# Designing a minibinder for a YdhG-like protein

The target is a YdhG-like domain-containing protein from Bacteroidota.

Target sequence: MAKTNYQTIDEYHQAFSGETLARMQIIRKIIHETAPGATEAISYQIPCFKYHGYLIYYCAFPKHISLSHPYSEAFWEHFRNNLAEYKTSKAVIQFPMNKPLPETLIKEIIAFRKKENEEKQANKKK

Starting binder: SKLTKKEVAQTVQMFRDIMNKLADDTLAAKAKIKSPKKRAQLVKDAGDMMGFVLEVYSDYPKENGVSPPAKLKKYYLEGLRRIQ

Computed backbone of the complex, before any changes:
């Protein structure tokens, strides 16, 4: 019951412990530091962040944490080589628990997404 | 850390609940729209969102002989059928 009705990222995190929780706490911190003013939400029963629209989602699985968004072609053109060692799909990047969490790369991903949302917002006002 | 069979089932059930909510909300919104063009766009947007969520949850690892990807696809297709 509680696992199917998360209202906050804090509640979601409470269902986890150990390395999984520690890595999610790091990802949450990176997002706030990189995109000041981003707000927290739960969407589709997973953590998400909003910053001039949806910024990024993350969620935990048994052997990895996923960082997700319907990523643009420009995103993939920029990051394809830097993400070659990770399992990816159109909207999902997997960060396995058996490798160090790539904090600098995650920060770069959030910064890129932040800029995309800012540019999209600026175009709406024109 | 590894998920148990119970945690696997809970993840799959969570996905099913999300598909049902998206379908319920879509049908409710669709009922308020008379324009066939706007109704079609609403259904397409909802279906695209269901597909995104399916992709996110298709990261779901196969463990202990369970086949979660097949069940995820099943619930996704059920959701798509409901909103037509």
């Amino acid at each position: 019951m509680a696992k199917t009705n998360y209202q906050t990222i804090d509640e979601y995190h409470q269902a986890f412990s150990g390395e999984t929780l520690a890595r999610m706490q790091i990802i949450r911190k990176i997002i706030h530091e990189t995109a000041p003013g981003a707000t927290e939400a739960i969407s589709y029963q997973i953590p998400c962040f909003k910053y001039h629209g949806y910024l990024i989602y993350y969620c935990a699985f048994p052997k990895h944490i996923s960082l997700s968004h319907p990523y643009s072609e420009a995103f993939w053109e920029h990051f394809r080589n830097n993400l070659a060692e990770y399992k990816t799909s159109k909207a999902v990047i997997q960060f396995p628990m058996n490798k160090p969490l790539p904090e600098t790369l995650i920060k770069e991903i959030i910064a890129f997404r932040k800029k995309e949302n800012e540019e999209k917002q600026a175009n709406k006002k024109k | 850390s590894k998920l148990t069979k119970k945690e696997v089932a809970q993840t799959v059930q969570m996905f099913r609940d999300i598909m049902n909510k998206l379908a319920d909300d879509t049908l409710a919104a669709k009922a308020k729209i008379k324009s066939p063009k706007k109704r079609a766009q609403l259904v397409k947007d909802a279906g695209d969102m269901m597909g995104f969520v399916l992709e996110v949850y298709s990261d779901y690892p196969k463990e202990n002989g369970v086949s979660p990807p097949a069940k995820l696809k099943k619930y996704y297709l059920e959701g798509l059928r409901r909103i037509q």

All structures and binding outcomes described here are computed predictions, not measurements.

## 1. E55Q and D59T

What happens when the binder's second helix loses two negative charges through E55Q and D59T?

Result: The predicted effect is negative. E55 hydrogen-bonds to target S89 and the backbone of target K90 and A91, bonds that Q55 lacks. T59 still bonds to target Q94 but loses the aspartate's packing and its bond to target S66. Either replacement could be responsible.

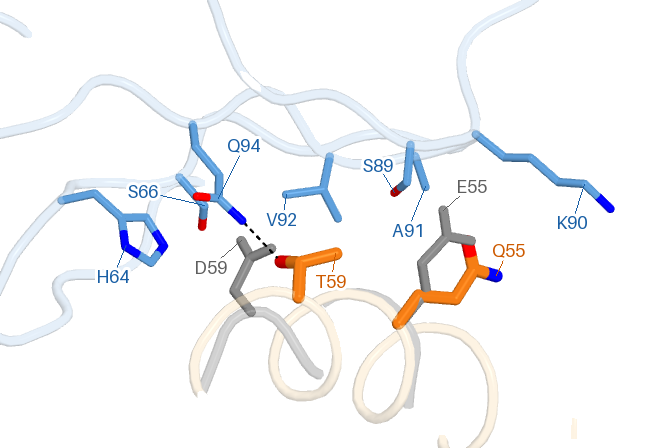
E55Q and D59T, with old side chains in gray, new ones in orange, and target residues including S66, S89 and Q94 in blue. Dashes in these pictures mark polar contacts in a single prediction; some don't hold up in repeat predictions, and the text doesn't count them.

## 2. E55Q

How does the starting binder respond to E55Q alone?

Result: This variant is a poorer predicted binder. Glutamine is about the size of glutamate, yet it again loses the hydrogen bonds to the target's S89–A91 loop. That loop probably favors a charged carboxylate as its hydrogen-bond acceptor.

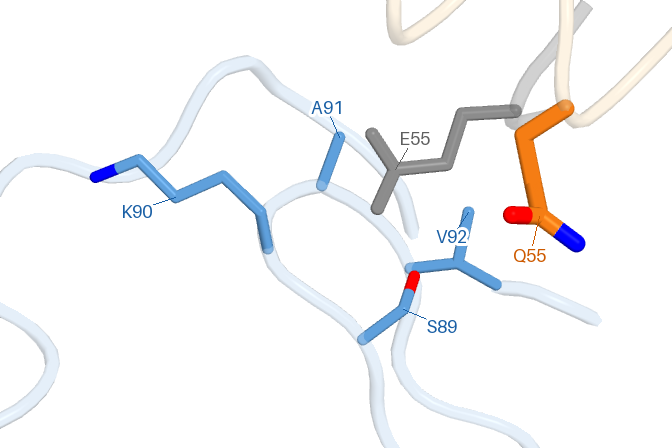
E55Q beside target S89, K90, A91 and V92.

## 3. V56I

Does an extra carbon in the second helix, through V56I, make a difference?

Result: Predicted binding is essentially unchanged. Like valine, isoleucine only grazes target C59, S68 and V92, while contacts elsewhere are both gained and lost. The starting sequence remains the working design.

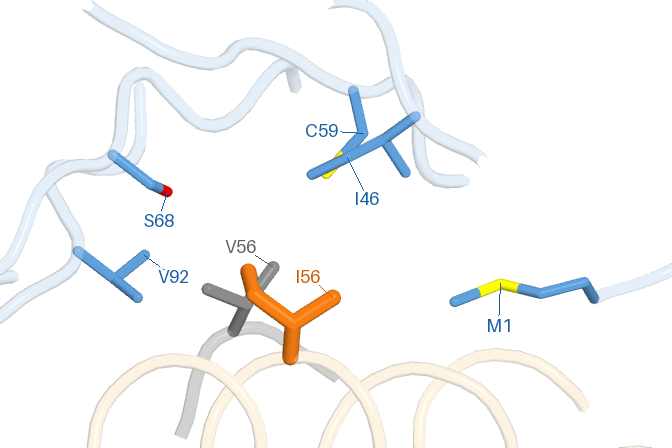
V56I near target C59, S68 and V92.

## 4. D59L

What follows when D59L swaps an acid in the second helix for a nonpolar side chain?

Result: The predicted gain is large, and D59L enters the working design. Leucine keeps the packing against target F61, V92 and Q94 while giving up hydrogen bonds to target S66 and Q94. This partly hydrophobic patch plausibly suits leucine because burying a charge is costly. Elsewhere, binder D45 gains a salt bridge to target K120.

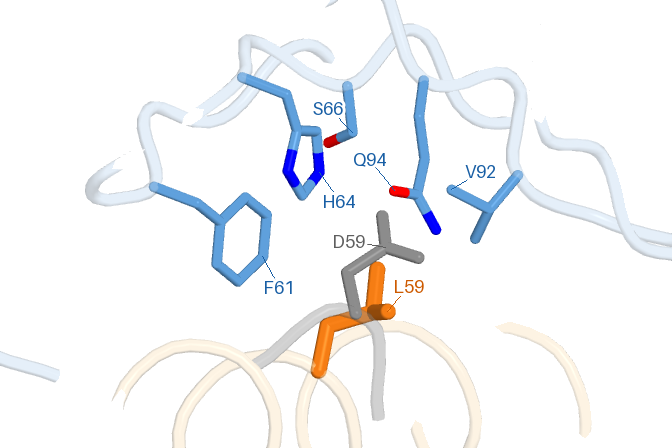
D59L with target F61, S66, V92 and Q94.

## 5. V56I

How does V56I fare with L59 in place?

Result: It is predicted to improve binding and is carried forward. Where valine makes only glancing contact, isoleucine now rests against target C59, F61 and V92. The same replacement is neutral in variant 3, so its value appears to depend on binder position 59, one helical turn away.

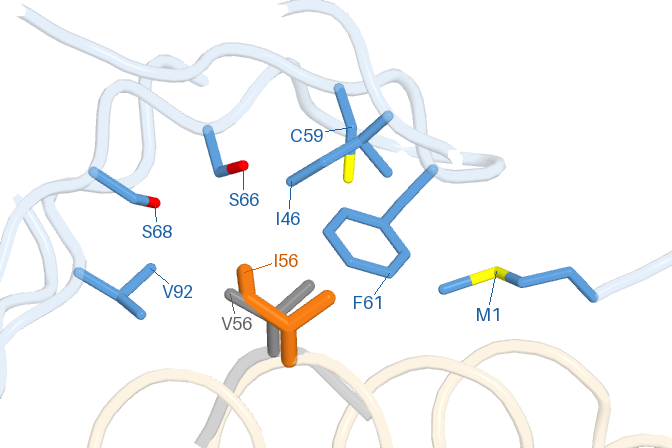
V56I among target C59, F61 and V92.

## 6. E55S

What does shortening a second-helix side chain with E55S do?

Result: The outcome is a predicted loss. E55 hydrogen-bonds to target S89 and the backbone of target A91, and lies against target A91 and V92. Serine keeps none of this, probably because its neutral hydroxyl cannot reach far enough.

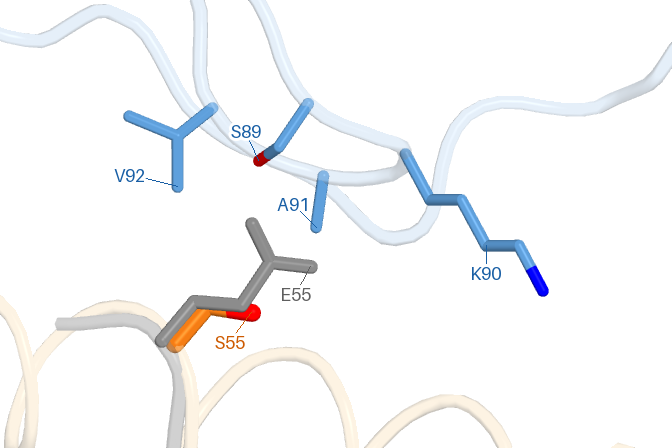
E55S facing target S89, A91 and V92.

## 7. L22P and F52L

What is the effect of L22P in the first helix together with F52L in the second?

Result: The pair is predicted to impair binding severely. L52 retains contact with target S68, P70 and A91 but loses the phenylalanine's packing against target Y44 and Y57. P22 touches target Y44 as leucine does, though proline tends to disrupt helices. Both replacements may contribute.

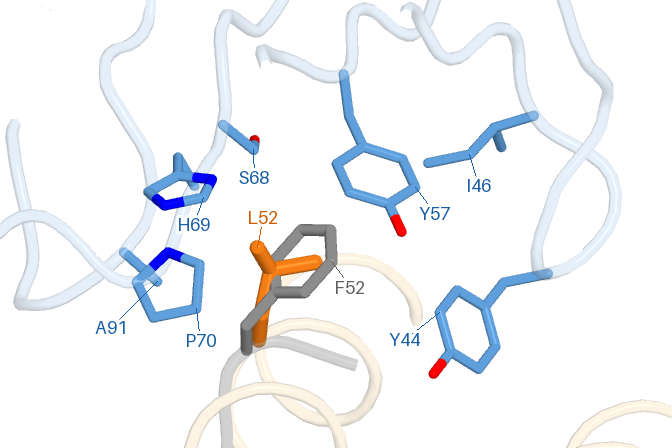
F52L with target Y44, Y57, P70 and A91.

## 8. L59Y and Y60W

How do the larger aromatic side chains of L59Y and Y60W affect the second helix's fit?

Result: This is a much poorer predicted binder. Y59 keeps contact with target F61 and adds target H64 and Q94. W60 lies against target M1 and F61 but lacks the tyrosine's hydrogen bond to the backbone of target A2. Binder E55 and I56 lose some packing, suggesting that the added bulk shifts the helix.

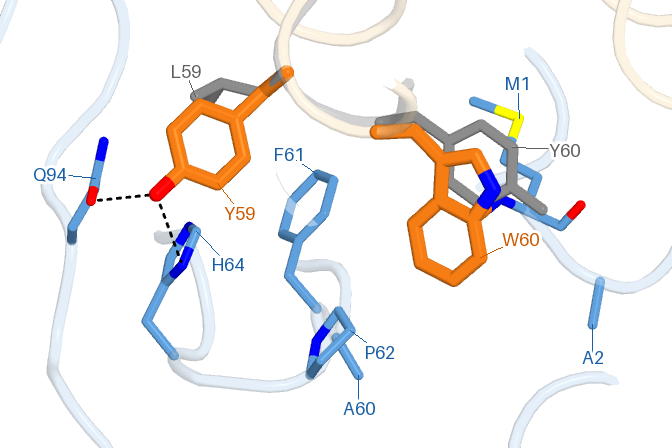
L59Y and Y60W near target M1, A2, F61, H64 and Q94.

## 9. L59F

What about L59F, an aromatic replacement without the hydroxyl?

Result: The predicted effect is negative. In the working design L59 leans on target F61, while phenylalanine also reaches target H64, V92 and Q94. However, binder D45 loses its bridge to target K120, and binder K44 approaches the likewise positive target K90. Extra local contact may come at the expense of the wider fit.

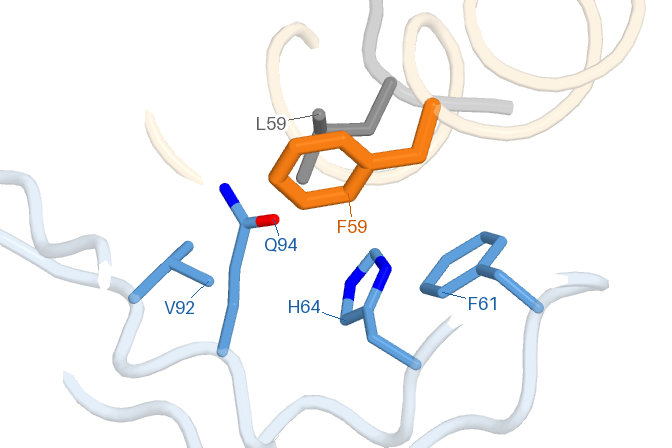
L59F beside target F61, H64, V92 and Q94.

## 10. L22T and V53T

What happens with a threonine in each of the first two helices, through L22T and V53T?

Result: A large predicted loss follows. Binder L22 and V53 both sit against target Y44. T53 keeps that contact, while T22 only brushes the ring. Target Y44 may prefer nonpolar neighbors, though neither replacement is tested alone.

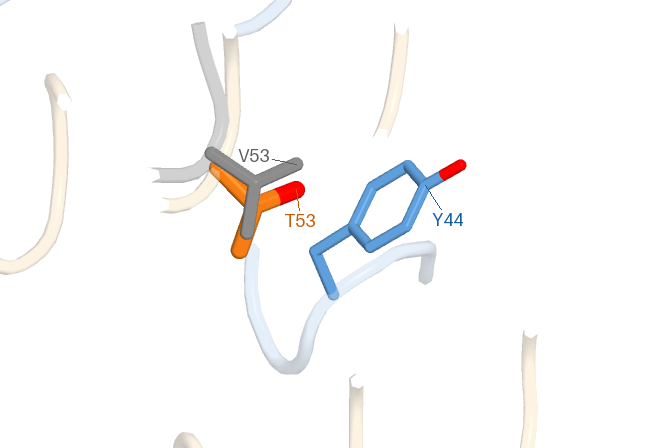
V53T next to target Y44.

## 11. I18M and Y57V

How does the working design respond to I18M in the first helix plus Y57V in the second?

Result: Predicted binding is strongly impaired. M18 preserves the isoleucine's contact with target Y44. V57, however, loses the tyrosine's hydrogen bond to the backbone of target Y44 and most of its contact with target M1. This makes Y57V the likelier cause, without proving it.

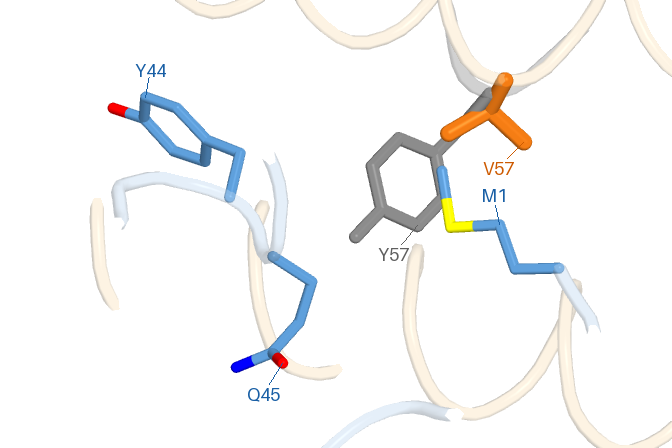
Y57V with target M1, Y44 and Q45.

## 12. Y57F and Y60V

What if two tyrosines of the second helix are exchanged, with Y57F and Y60V?

Result: The predicted effect is strongly negative. Binder Y57 and Y60 both press against target M1 and hydrogen-bond to the target backbone, at Y44 and A2 respectively. Their replacements have no hydroxyl to offer and make only faint contact.

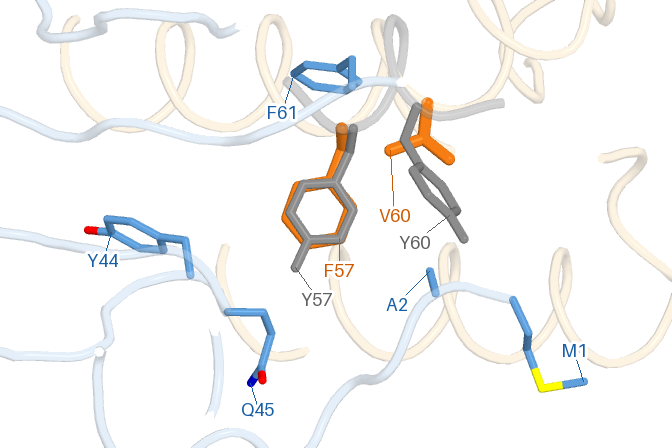
Y57F and Y60V near target M1, A2, Y44 and F61.

## 13. D48V and E55D

What comes of changing two acids in the second helix through D48V and E55D?

Result: The variant is a far poorer predicted binder. V48 trades a salt bridge with target K90 for packing against target P70. D55 keeps its charge but loses the hydrogen bonds to target S89 and A91, suggesting that length matters too. The two effects cannot be separated here.

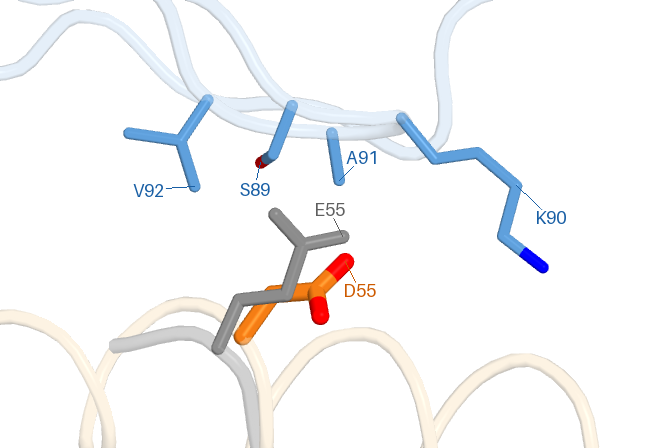
E55D beside target S89, K90 and A91.

## 14. Y57F

Does removing just a hydroxyl from the binder, with Y57F, matter?

Result: It brings a large predicted loss. Phenylalanine keeps the ring but loses both the hydrogen bond to the backbone of target Y44 and the packing against target M1. The hydroxyl seems to anchor the ring in place.

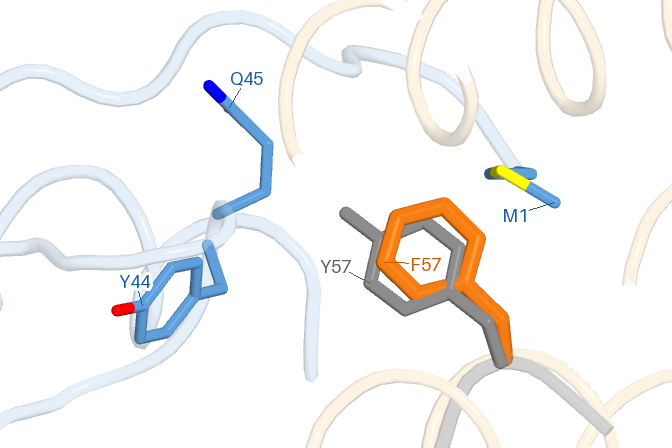
Y57F facing target M1, Y44 and Q45.

## 15. D48L

How does the nonpolar replacement D48L fare in the second helix?

Result: It is predicted to impair binding greatly. The salt bridge to target K90 disappears, and leucine offers only slight contact with target P70 in return. Binder E55 also loses its hold on target A91, so D48 may help secure the helix against this loop.

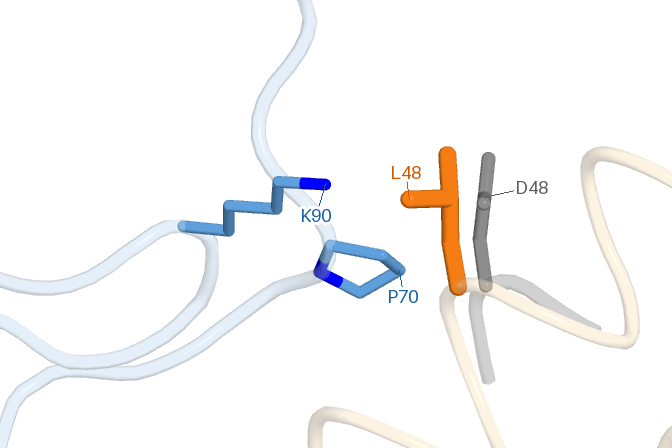
D48L with target P70 and K90.

## 16. Y57Q

What happens when Y57Q puts a flexible polar side chain in place of the binder's tyrosine?

Result: The predicted loss is large. Glutamine can form hydrogen bonds, but here it merely skims target Y44, without the backbone bond or the packing against target M1. The site appears to need tyrosine's rigid reach as well as its hydroxyl.

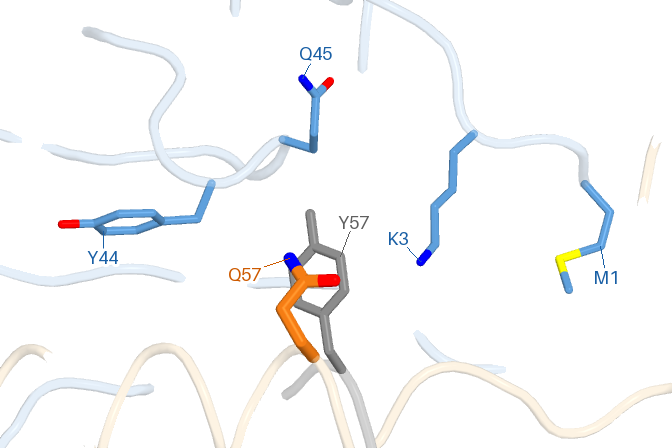
Y57Q near target M1, Y44 and Q45.

## 17. M14W and N64H

What do M14W in the first helix and N64H in the second do together?

Result: They give a better predicted binder, and both join the working design. M14 contacts target M1, T4 and Q45, whereas the broader tryptophan covers target A2, T4, N5 and Q45. H64 settles against target P62, which asparagine hardly reaches, and binder Y57 gains a hydrogen bond to target Q45. Either new ring, or both, could explain the gain.

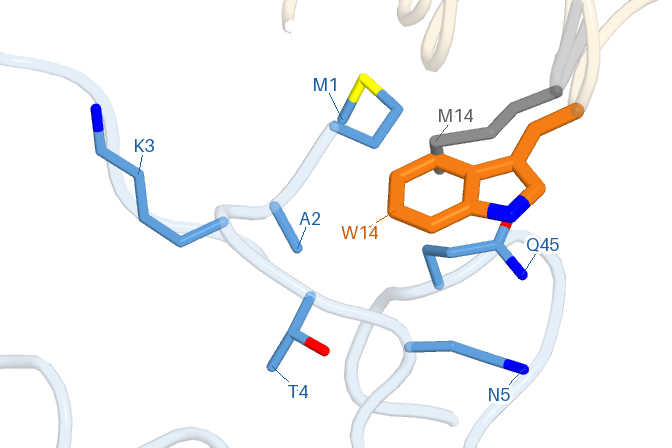
M14W among target A2, T4, N5 and Q45.

## 18. L22W and Y57T

What is the effect of L22W in the first helix combined with Y57T in the second?

Result: The predicted effect is strongly negative. The binder cannot be placed reliably on the target, so no new contacts explain the outcome. Losing binder Y57's hydrogen bonds to target Y44 and Q45 would fit earlier variants, but a bulky W22, where leucine only grazes target Y44, may also contribute.

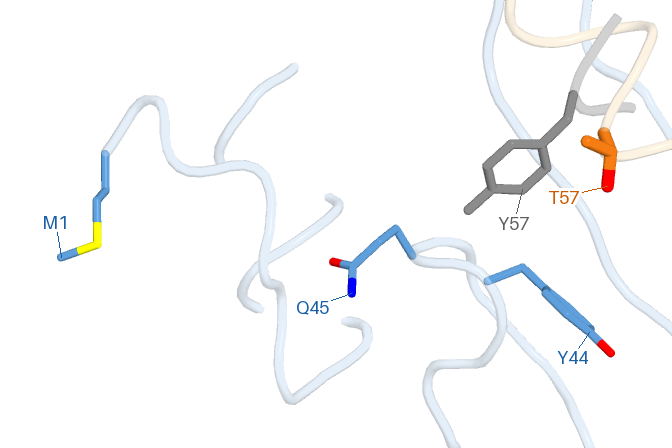
Y57T with target M1, Y44 and Q45.

## The overall best design

Variant 17 is the best design, carrying M14W, V56I, D59L and N64H. It is a far better predicted binder than the starting sequence.

Final binder: SKLTKKEVAQTVQWFRDIMNKLADDTLAAKAKIKSPKKRAQLVKDAGDMMGFVLEIYSLYPKEHGVSPPAKLKKYYLEGLRRIQ

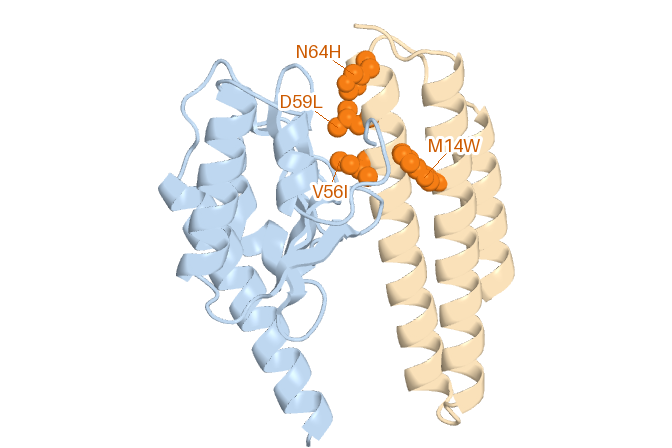
The final complex, with the target in pale blue, the binder in pale orange and the side chains that differ from the start as orange spheres.

## What does this target want from a binder?

The predictions favor an interface carried mainly by the binder's second helix, with medium-sized aliphatic side chains facing the target strands around C59, F61 and V92. Leucine suits binder position 59, and with it in place, isoleucine suits position 56. Aromatic rings at 59 are disfavored even though they touch more of the target.

Around that patch, the predictions favor specific polar anchors on the binder: tyrosine at 57 for the backbone of target Y44, glutamate at 55 for the target's S89–A91 loop, and aspartate at 48 for target K90. Shortening or neutralizing E55, making position 48 nonpolar and removing the ring or hydroxyl of binder Y57 are best avoided.

Other preferences rest on paired replacements and are less certain. The predictions favor keeping binder F52 and nonpolar I18, L22 and V53 around target Y44, with no proline at 22, and keeping binder Y60 against target M1. They also favor the binder pair W14 and H64, which extends packing over the target's N-terminal loop and P62.